Refining a minibinder against an Armillaria DUF6699 protein

An arginine stands out at the binding site on the DUF6699 domain-containing protein from Armillaria. It sits on a target helix, where the starting 64-residue minibinder meets it through charge, hydrogen bonding and close packing. The site extends along that helix and onto nearby helical and loop segments. All structures and binding changes described here are computational predictions, not experimental observations.

Target sequence: MCKSNDPERRILHGLLAYDAHAPSIHLDLRTNPFTQPAMFSHLGRAYNQIDLMQIATNPPAPFMRLYHARYPWYVDVYASNPNGVTIYDILMQLHVQMMMAIESRHYYCEDVRSKEREMLGAAYTSRCHGDKEIMTRGVVRVDFLGMEGRLLLQGLVRGRNGMWEMKIAKIDS

Starting binder sequence: MIDFENDKFGRALHNNFLLIYPPEELETEENIRKLFYKVMDIFKVKATEEDYQSLLKAYRKYKQ

The binder's first helix lies across the site, with Leu19 tucked among target loops. The following loop and second helix face the target's Arg117, Glu118, Tyr124 and Thr125. Every mutation is made in the binder, and each design is compared with the working design, the best one up to that point.

1. L19F brings a large predicted loss. Leu19, on the first helix, rests against the target's Ile102, Ser104, Tyr107 and Val139. With phenylalanine there, the binder has no reliable modelled placement. Both side chains are hydrophobic, so the likely difficulty is shape: a broad, rigid ring may not settle where a branched leucine does.

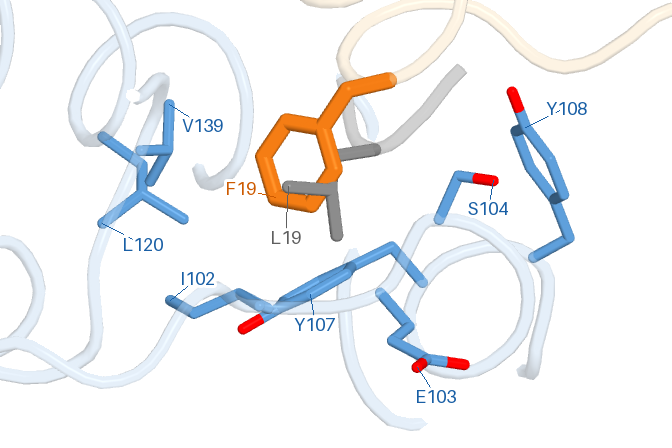
L19F is shown with the old side chain in gray, the new one in orange, and target residues including Ile102, Ser104, Tyr107 and Val139 in blue. Dashes in these pictures mark polar contacts in a single prediction; only those that persist from model to model count as bonds in the text.

2. With K46P, the modelled interface improves. Position 46 lies in the loop after the second helix, and neither lysine nor proline keeps contact with the target. Proline might help by stiffening the loop, but the contacts do not explain the result. This becomes the working design.

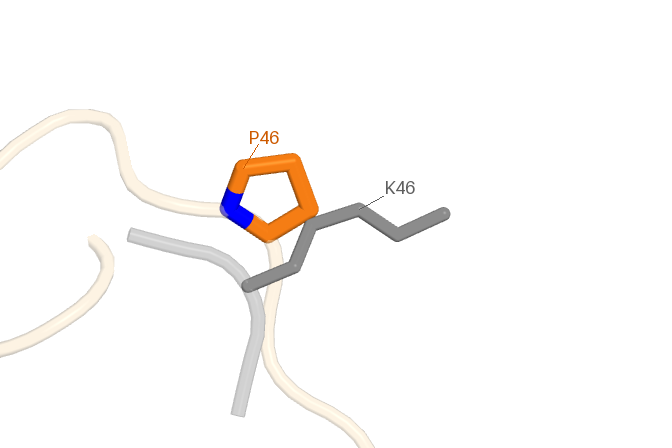
K46P is shown with no target residue close enough to be drawn.

3. L19F, now in the Pro46 background, gives a large predicted loss. Here leucine lies against the target's Ser104 and Val139, while phenylalanine again leaves the binder's position uncertain. The loop mutation does not appear to make the ring any easier to accommodate, and Leu19 stays.

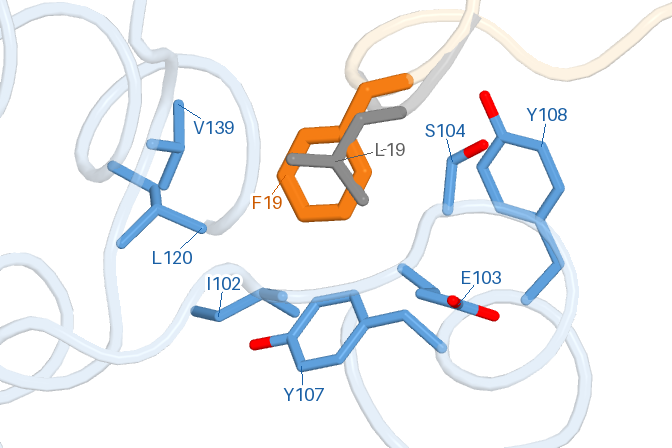
L19F is shown among target residues including Ile102, Ser104, Tyr107 and Val139.

4. F9Y/Y37F yields a predicted gain. On the first helix, Tyr9 leans on the target's Lys132 and Met135 just as phenylalanine does. Position 37, on the second helix, has no lasting target contact with either ring. One mutation adds a hydroxyl and the other removes one, but this comparison cannot say which matters. Both are carried forward.

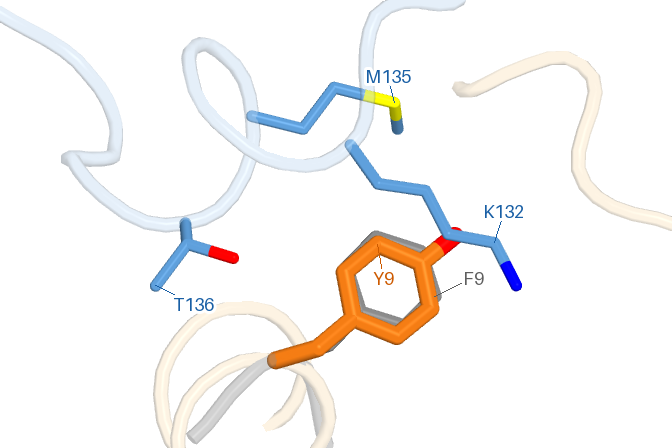
F9Y is shown beside the target's Lys132, Met135 and Thr136.

5. Under P23M/I42L, the modelled interface deteriorates sharply. The binder's loop residue Pro23 grazes the target's Tyr108, a contact that methionine loses. On the second helix, Leu42 keeps isoleucine's packing against the target's Glu118, Gly121 and Ala122 and its backbone hydrogen bond to Thr125, but the binder's Lys38 stops packing against Glu118. A looser loop or altered side-chain branching could be responsible. Neither mutation is kept.

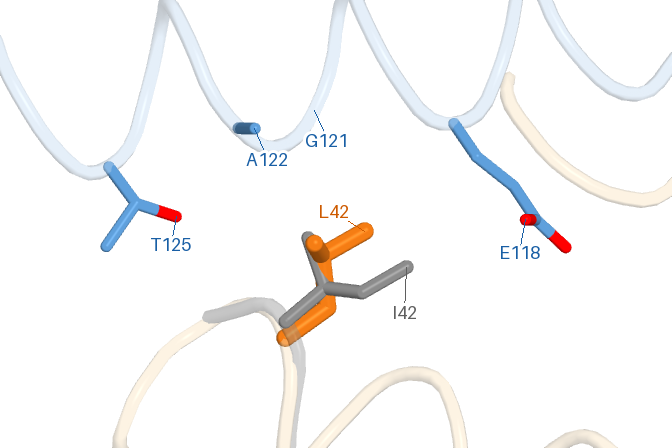
I42L is shown with the target's Glu118, Gly121, Ala122 and Thr125.

6. A large predicted loss follows L13A/L18K. These first-helix leucines offer the target little directly: Leu13 brushes its Met135, and Leu18 has no persistent contact. Yet the mutated binder cannot be placed with confidence. One or both leucines may support the binder's own fold, which a smaller or charged replacement could disturb. Both leucines remain.

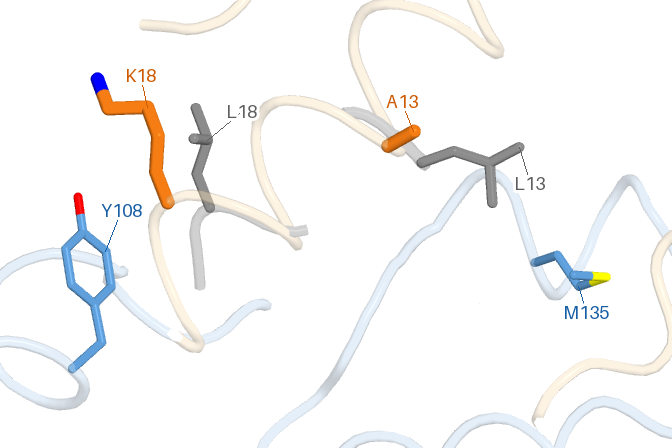
L13A/L18K is overlaid on the earlier design's pose, near the target's Tyr108 and Met135.

7. E25T causes a large predicted loss. Glu25, in the loop after the first helix, forms a salt bridge with the target's Arg117. Threonine is shorter and uncharged, and it makes no sustained contact with the target. The missing charge pair is the simplest explanation, and the working design keeps its glutamate.

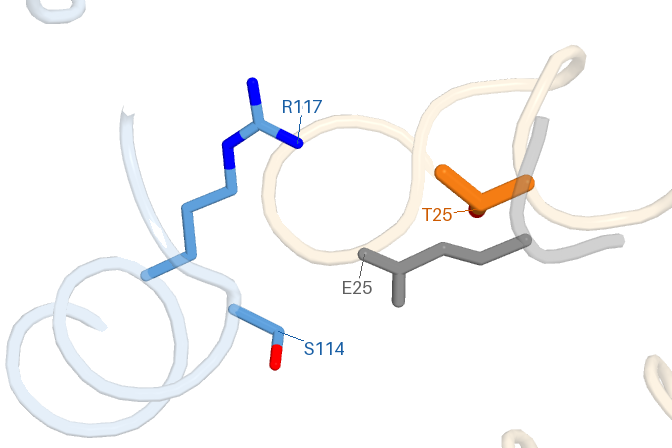
E25T is shown with the target's Ser114 and Arg117.

8. N16A improves the modelled interface. Asn16, on the first helix, hydrogen bonds to the target's Tyr124 and the backbone of Val139, and also packs against that valine. Alanine only skims those residues. Elsewhere, the binder's Phe43 gains contact with the target's Gly121, while its Pro22 loses contact with the target's Arg117. A smaller side chain may let the helix seat more comfortably, and hydrogen bonds do not always repay the cost of taking a polar group out of water. Ala16 joins the working design.

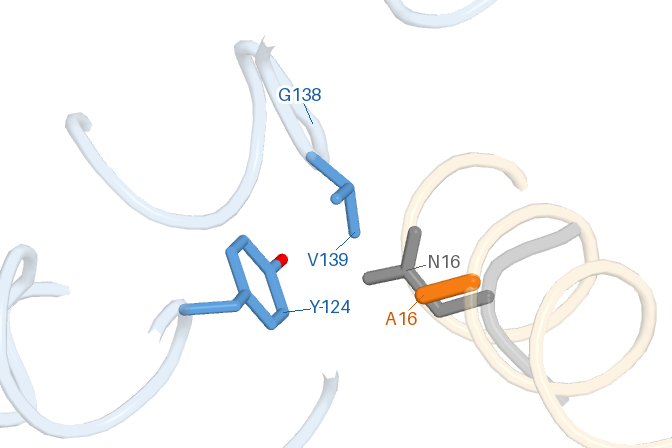
N16A is shown next to the target's Tyr124, Gly138 and Val139.

9. For A12F, the result is a large predicted loss. Ala12 presses its methyl group from the first helix against the target's Thr136. With phenylalanine, no dependable arrangement of the complex emerges. An alanine already touching the target may mark a close approach, with too little room for a ring. Ala12 is retained.

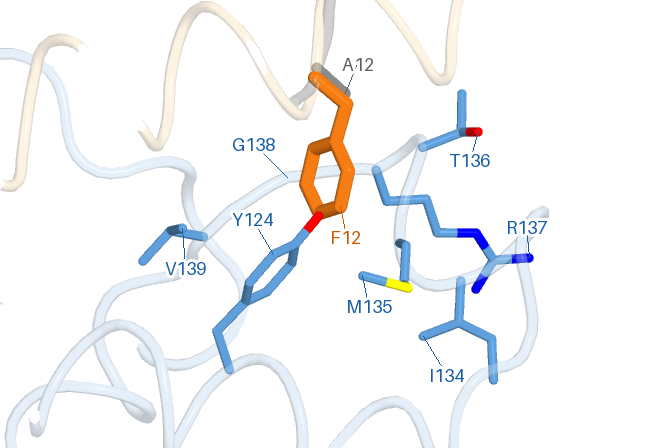
A12F is overlaid on the earlier design's pose, among target residues including Tyr124, Met135, Thr136 and Val139.

10. The modelled interface deteriorates with I20T. At the end of the first helix, Ile20 lies against the target's Arg117, Glu118 and Gly121, and its backbone hydrogen bonds to Arg117. Threonine keeps only the Glu118 contact, and the binder's Tyr9 also slips off the target's Met135. The binder's Asn15 gains contacts along the target's Ile102 to Ser104 loop, apparently too little to replace what the larger, nonpolar isoleucine provides. The mutation is dropped.

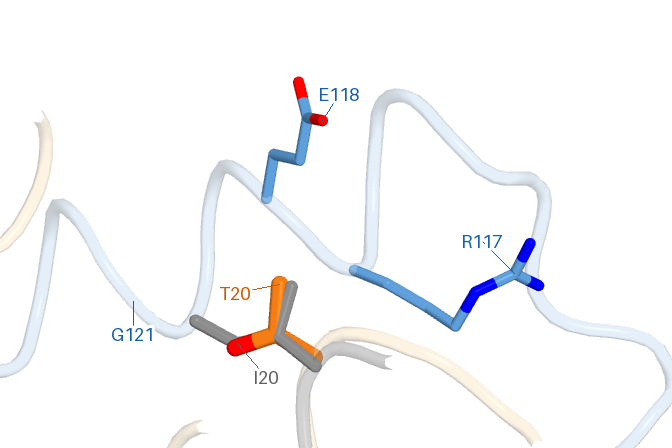
I20T is shown with the target's Arg117, Glu118 and Gly121.

11. A16M produces a large predicted loss. Methionine packs more fully than alanine against the target's Tyr124 and Val139. However, the binder's Glu25 trades its salt bridge with the target's Arg117 for a hydrogen bond to Ser114, and the binder's Phe43 leaves the target's Gly121. Extra bulk at position 16 seems to shift the binder at the expense of other contacts, so alanine stays.

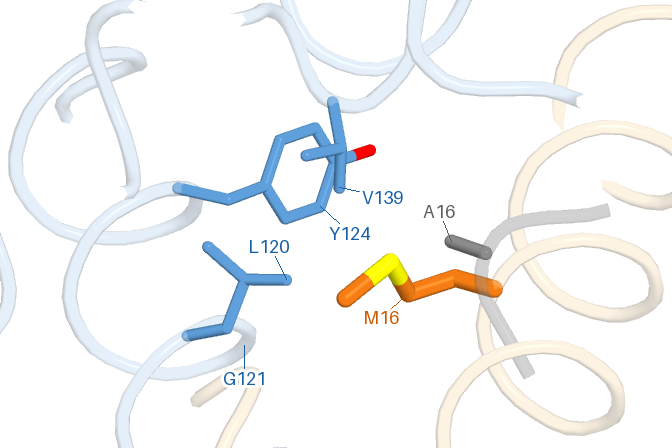
A16M is shown amid the target's Leu120, Gly121, Tyr124 and Val139.

12. With Y9Q, the modelled interface deteriorates greatly. The tyrosine rests on the target's Lys132 and Met135, whereas glutamine only brushes Lys132 and Thr136. The binder's Glu25 again switches from the target's Arg117 to Ser114, and its Phe43 parts from the target's Gly121. Added packing by the binder's Lys8 and Leu19 does not compensate. An aromatic ring probably steadies this end of the first helix, and Tyr9 is kept.

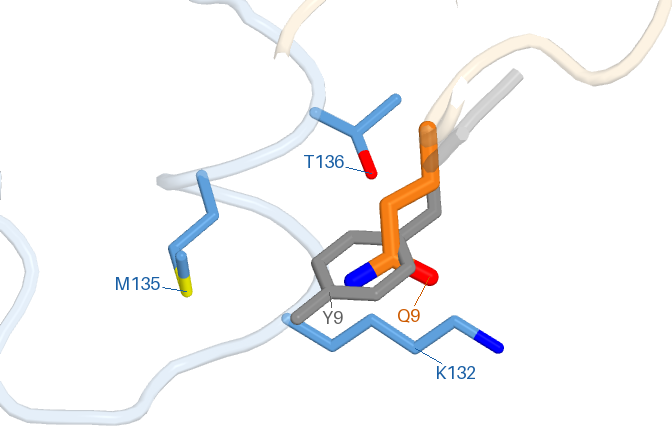
Y9Q is shown near the target's Lys132, Met135 and Thr136.

13. K8F leads to a large predicted loss. Lys8, on the first helix, makes only glancing contact with the target's Thr136, yet phenylalanine leaves the binder without a reliable position. This edge of the interface may suit a flexible, charged side chain better than a hydrophobic ring, though so slight a contact explains little. The working design is unchanged.

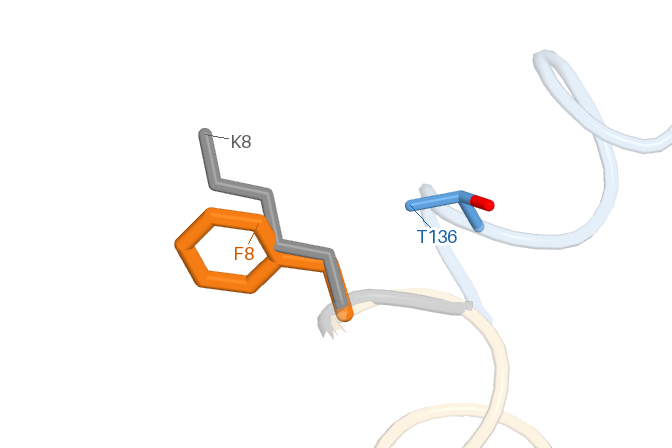
K8F is overlaid on the earlier design's pose, beside the target's Thr136.

14. V39A/Y52F/R60K/K63L gives a predicted gain. Position 39 is on the second helix and the others are on the third, and none holds a target contact before or after. The binder's Asn15, however, gains hydrogen bonds to the backbone of the target's Ile102 and Ser104, along with packing against Glu103. The effect is presumably indirect, perhaps through how the helices sit together, and no single mutation can take the credit. All four are carried forward.

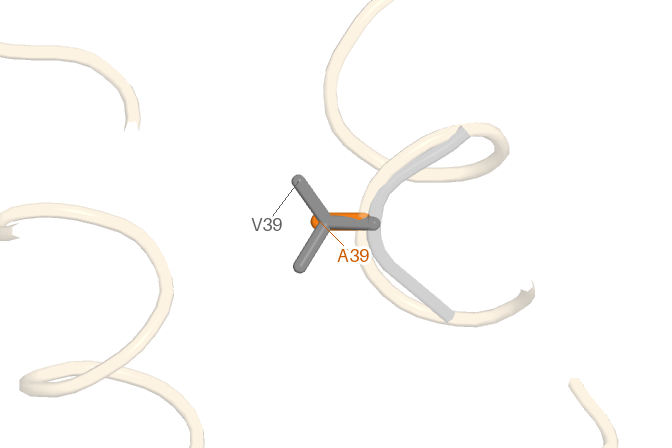
V39A is shown with no target residue near enough to be drawn.

15. K8R leaves the modelled interface about as good as before. Arginine lies more fully against the target's Thr136 than lysine does, without a clear benefit. Its tolerance here, unlike that of phenylalanine, fits a preference for a long, positively charged side chain. The working design keeps Lys8.

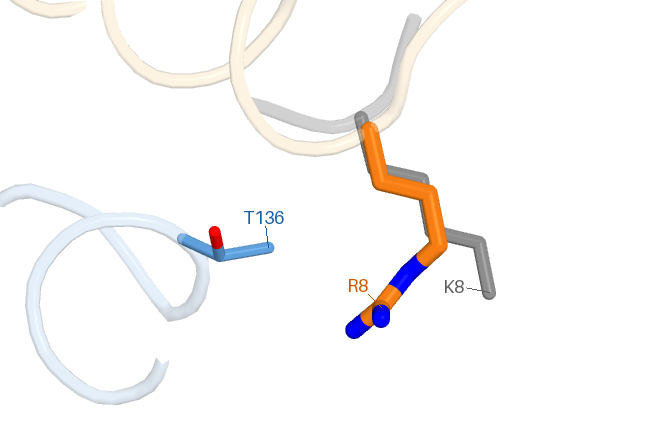
K8R is shown alongside the target's Thr136.

16. Y9F brings no clear predicted gain or loss. Tyrosine in the working design contacts the target's Lys132, and phenylalanine reaches Met135 as well. Meanwhile, the binder's Asn15 loses the contacts it gained in design 14. The ring seems to matter more than its hydroxyl, which hints that Y37F contributed in design 4, although the background has since changed. Tyr9 remains.

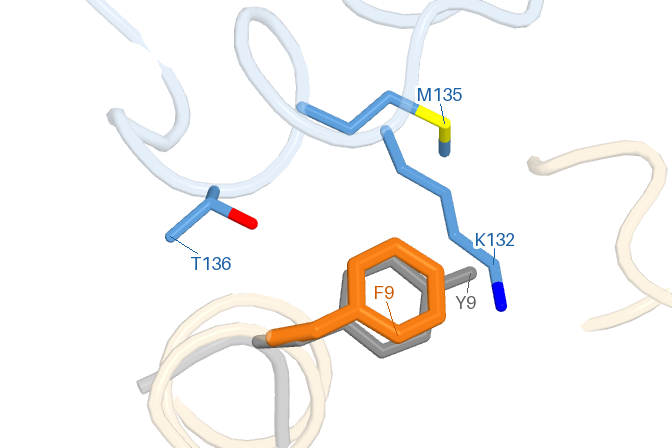
Y9F is shown with the target's Lys132, Met135 and Thr136.

17. K44G results in a predicted loss. Lys44, just past the second helix, rests against the target's Thr125. Glycine has no side chain to make that contact and also allows more backbone movement. Either effect could account for the outcome, and lysine is retained.

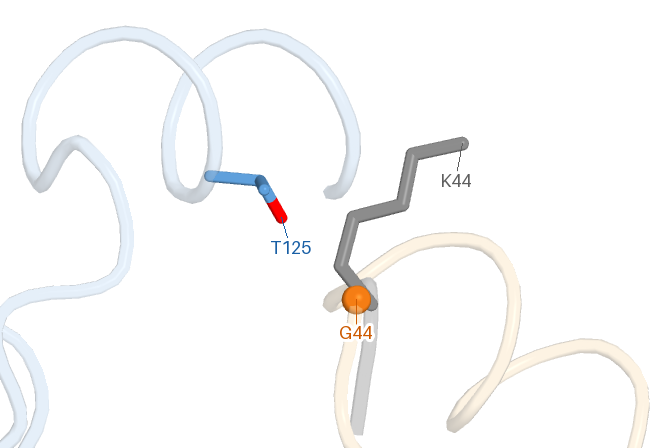
K44G is shown next to the target's Thr125.

18. With Y9F/L19F, the modelled interface deteriorates severely. Phe9 touches the target's Met135 in addition to Lys132. Phe19 keeps leucine's target partners and adds Glu103 and Leu120, while the binder's Asn15 loses the same contacts as in design 16. Since Y9F alone is roughly neutral despite that change at Asn15, L19F is the likely cause, in line with designs 1 and 3. Touching more residues need not mean fitting better, and the pair is not adopted.

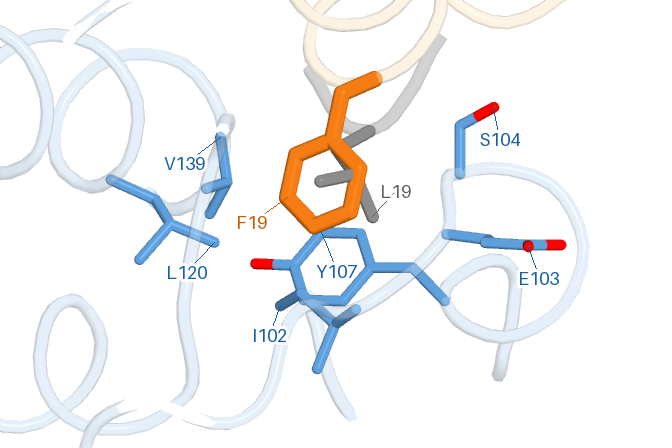
L19F is shown with the target's Ile102, Glu103, Ser104, Tyr107, Leu120 and Val139.

The best overall is design 14, which carries F9Y/N16A/Y37F/V39A/K46P/Y52F/R60K/K63L. It shows a large predicted gain over the starting binder, and its interface is modelled with confidence.

Final binder sequence: MIDFENDKYGRALHNAFLLIYPPEELETEENIRKLFFKAMDIFKVPATEEDFQSLLKAYKKYLQ

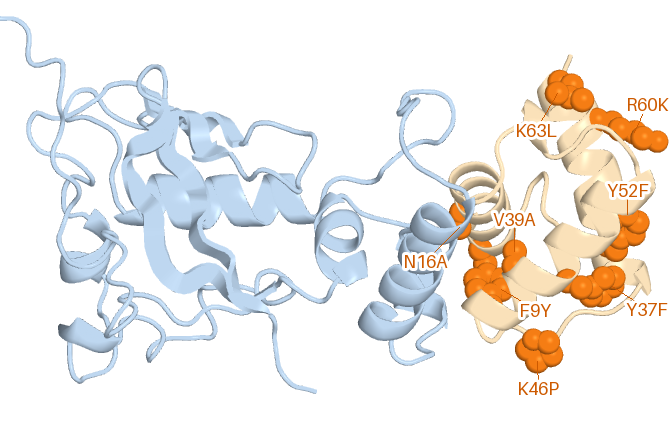
The final complex is shown with the target in pale blue, the binder in pale orange, and side chains that differ from the start as orange spheres.

Against this target, the predictions favor a first helix with closely matched side-chain sizes. That means an aromatic ring at binder position 9 against the target's Lys132, and alanines at 12 and 16 facing the target's Thr136 and Tyr124. Leucine at 19 suits the target's hollow around Ile102, Tyr107 and Val139, while isoleucine at 20 covers the target helix at Arg117 and Glu118.

Beyond that helix, the predictions favor glutamate at binder position 25 to pair with the target's Arg117, and lysine over glycine at 44 beside the target's Thr125. The binder's Asn15, Tyr21, Pro22, Lys38, Ile42 and Phe43 also carry modelled contacts, though none is mutated alone. Proline at 46 is favored without touching the target. The changes to avoid are phenylalanine at 8, 12 or 19, methionine at 16, glutamine at 9, and threonine at 20 or 25, along with the pairs L13A/L18K and P23M/I42L.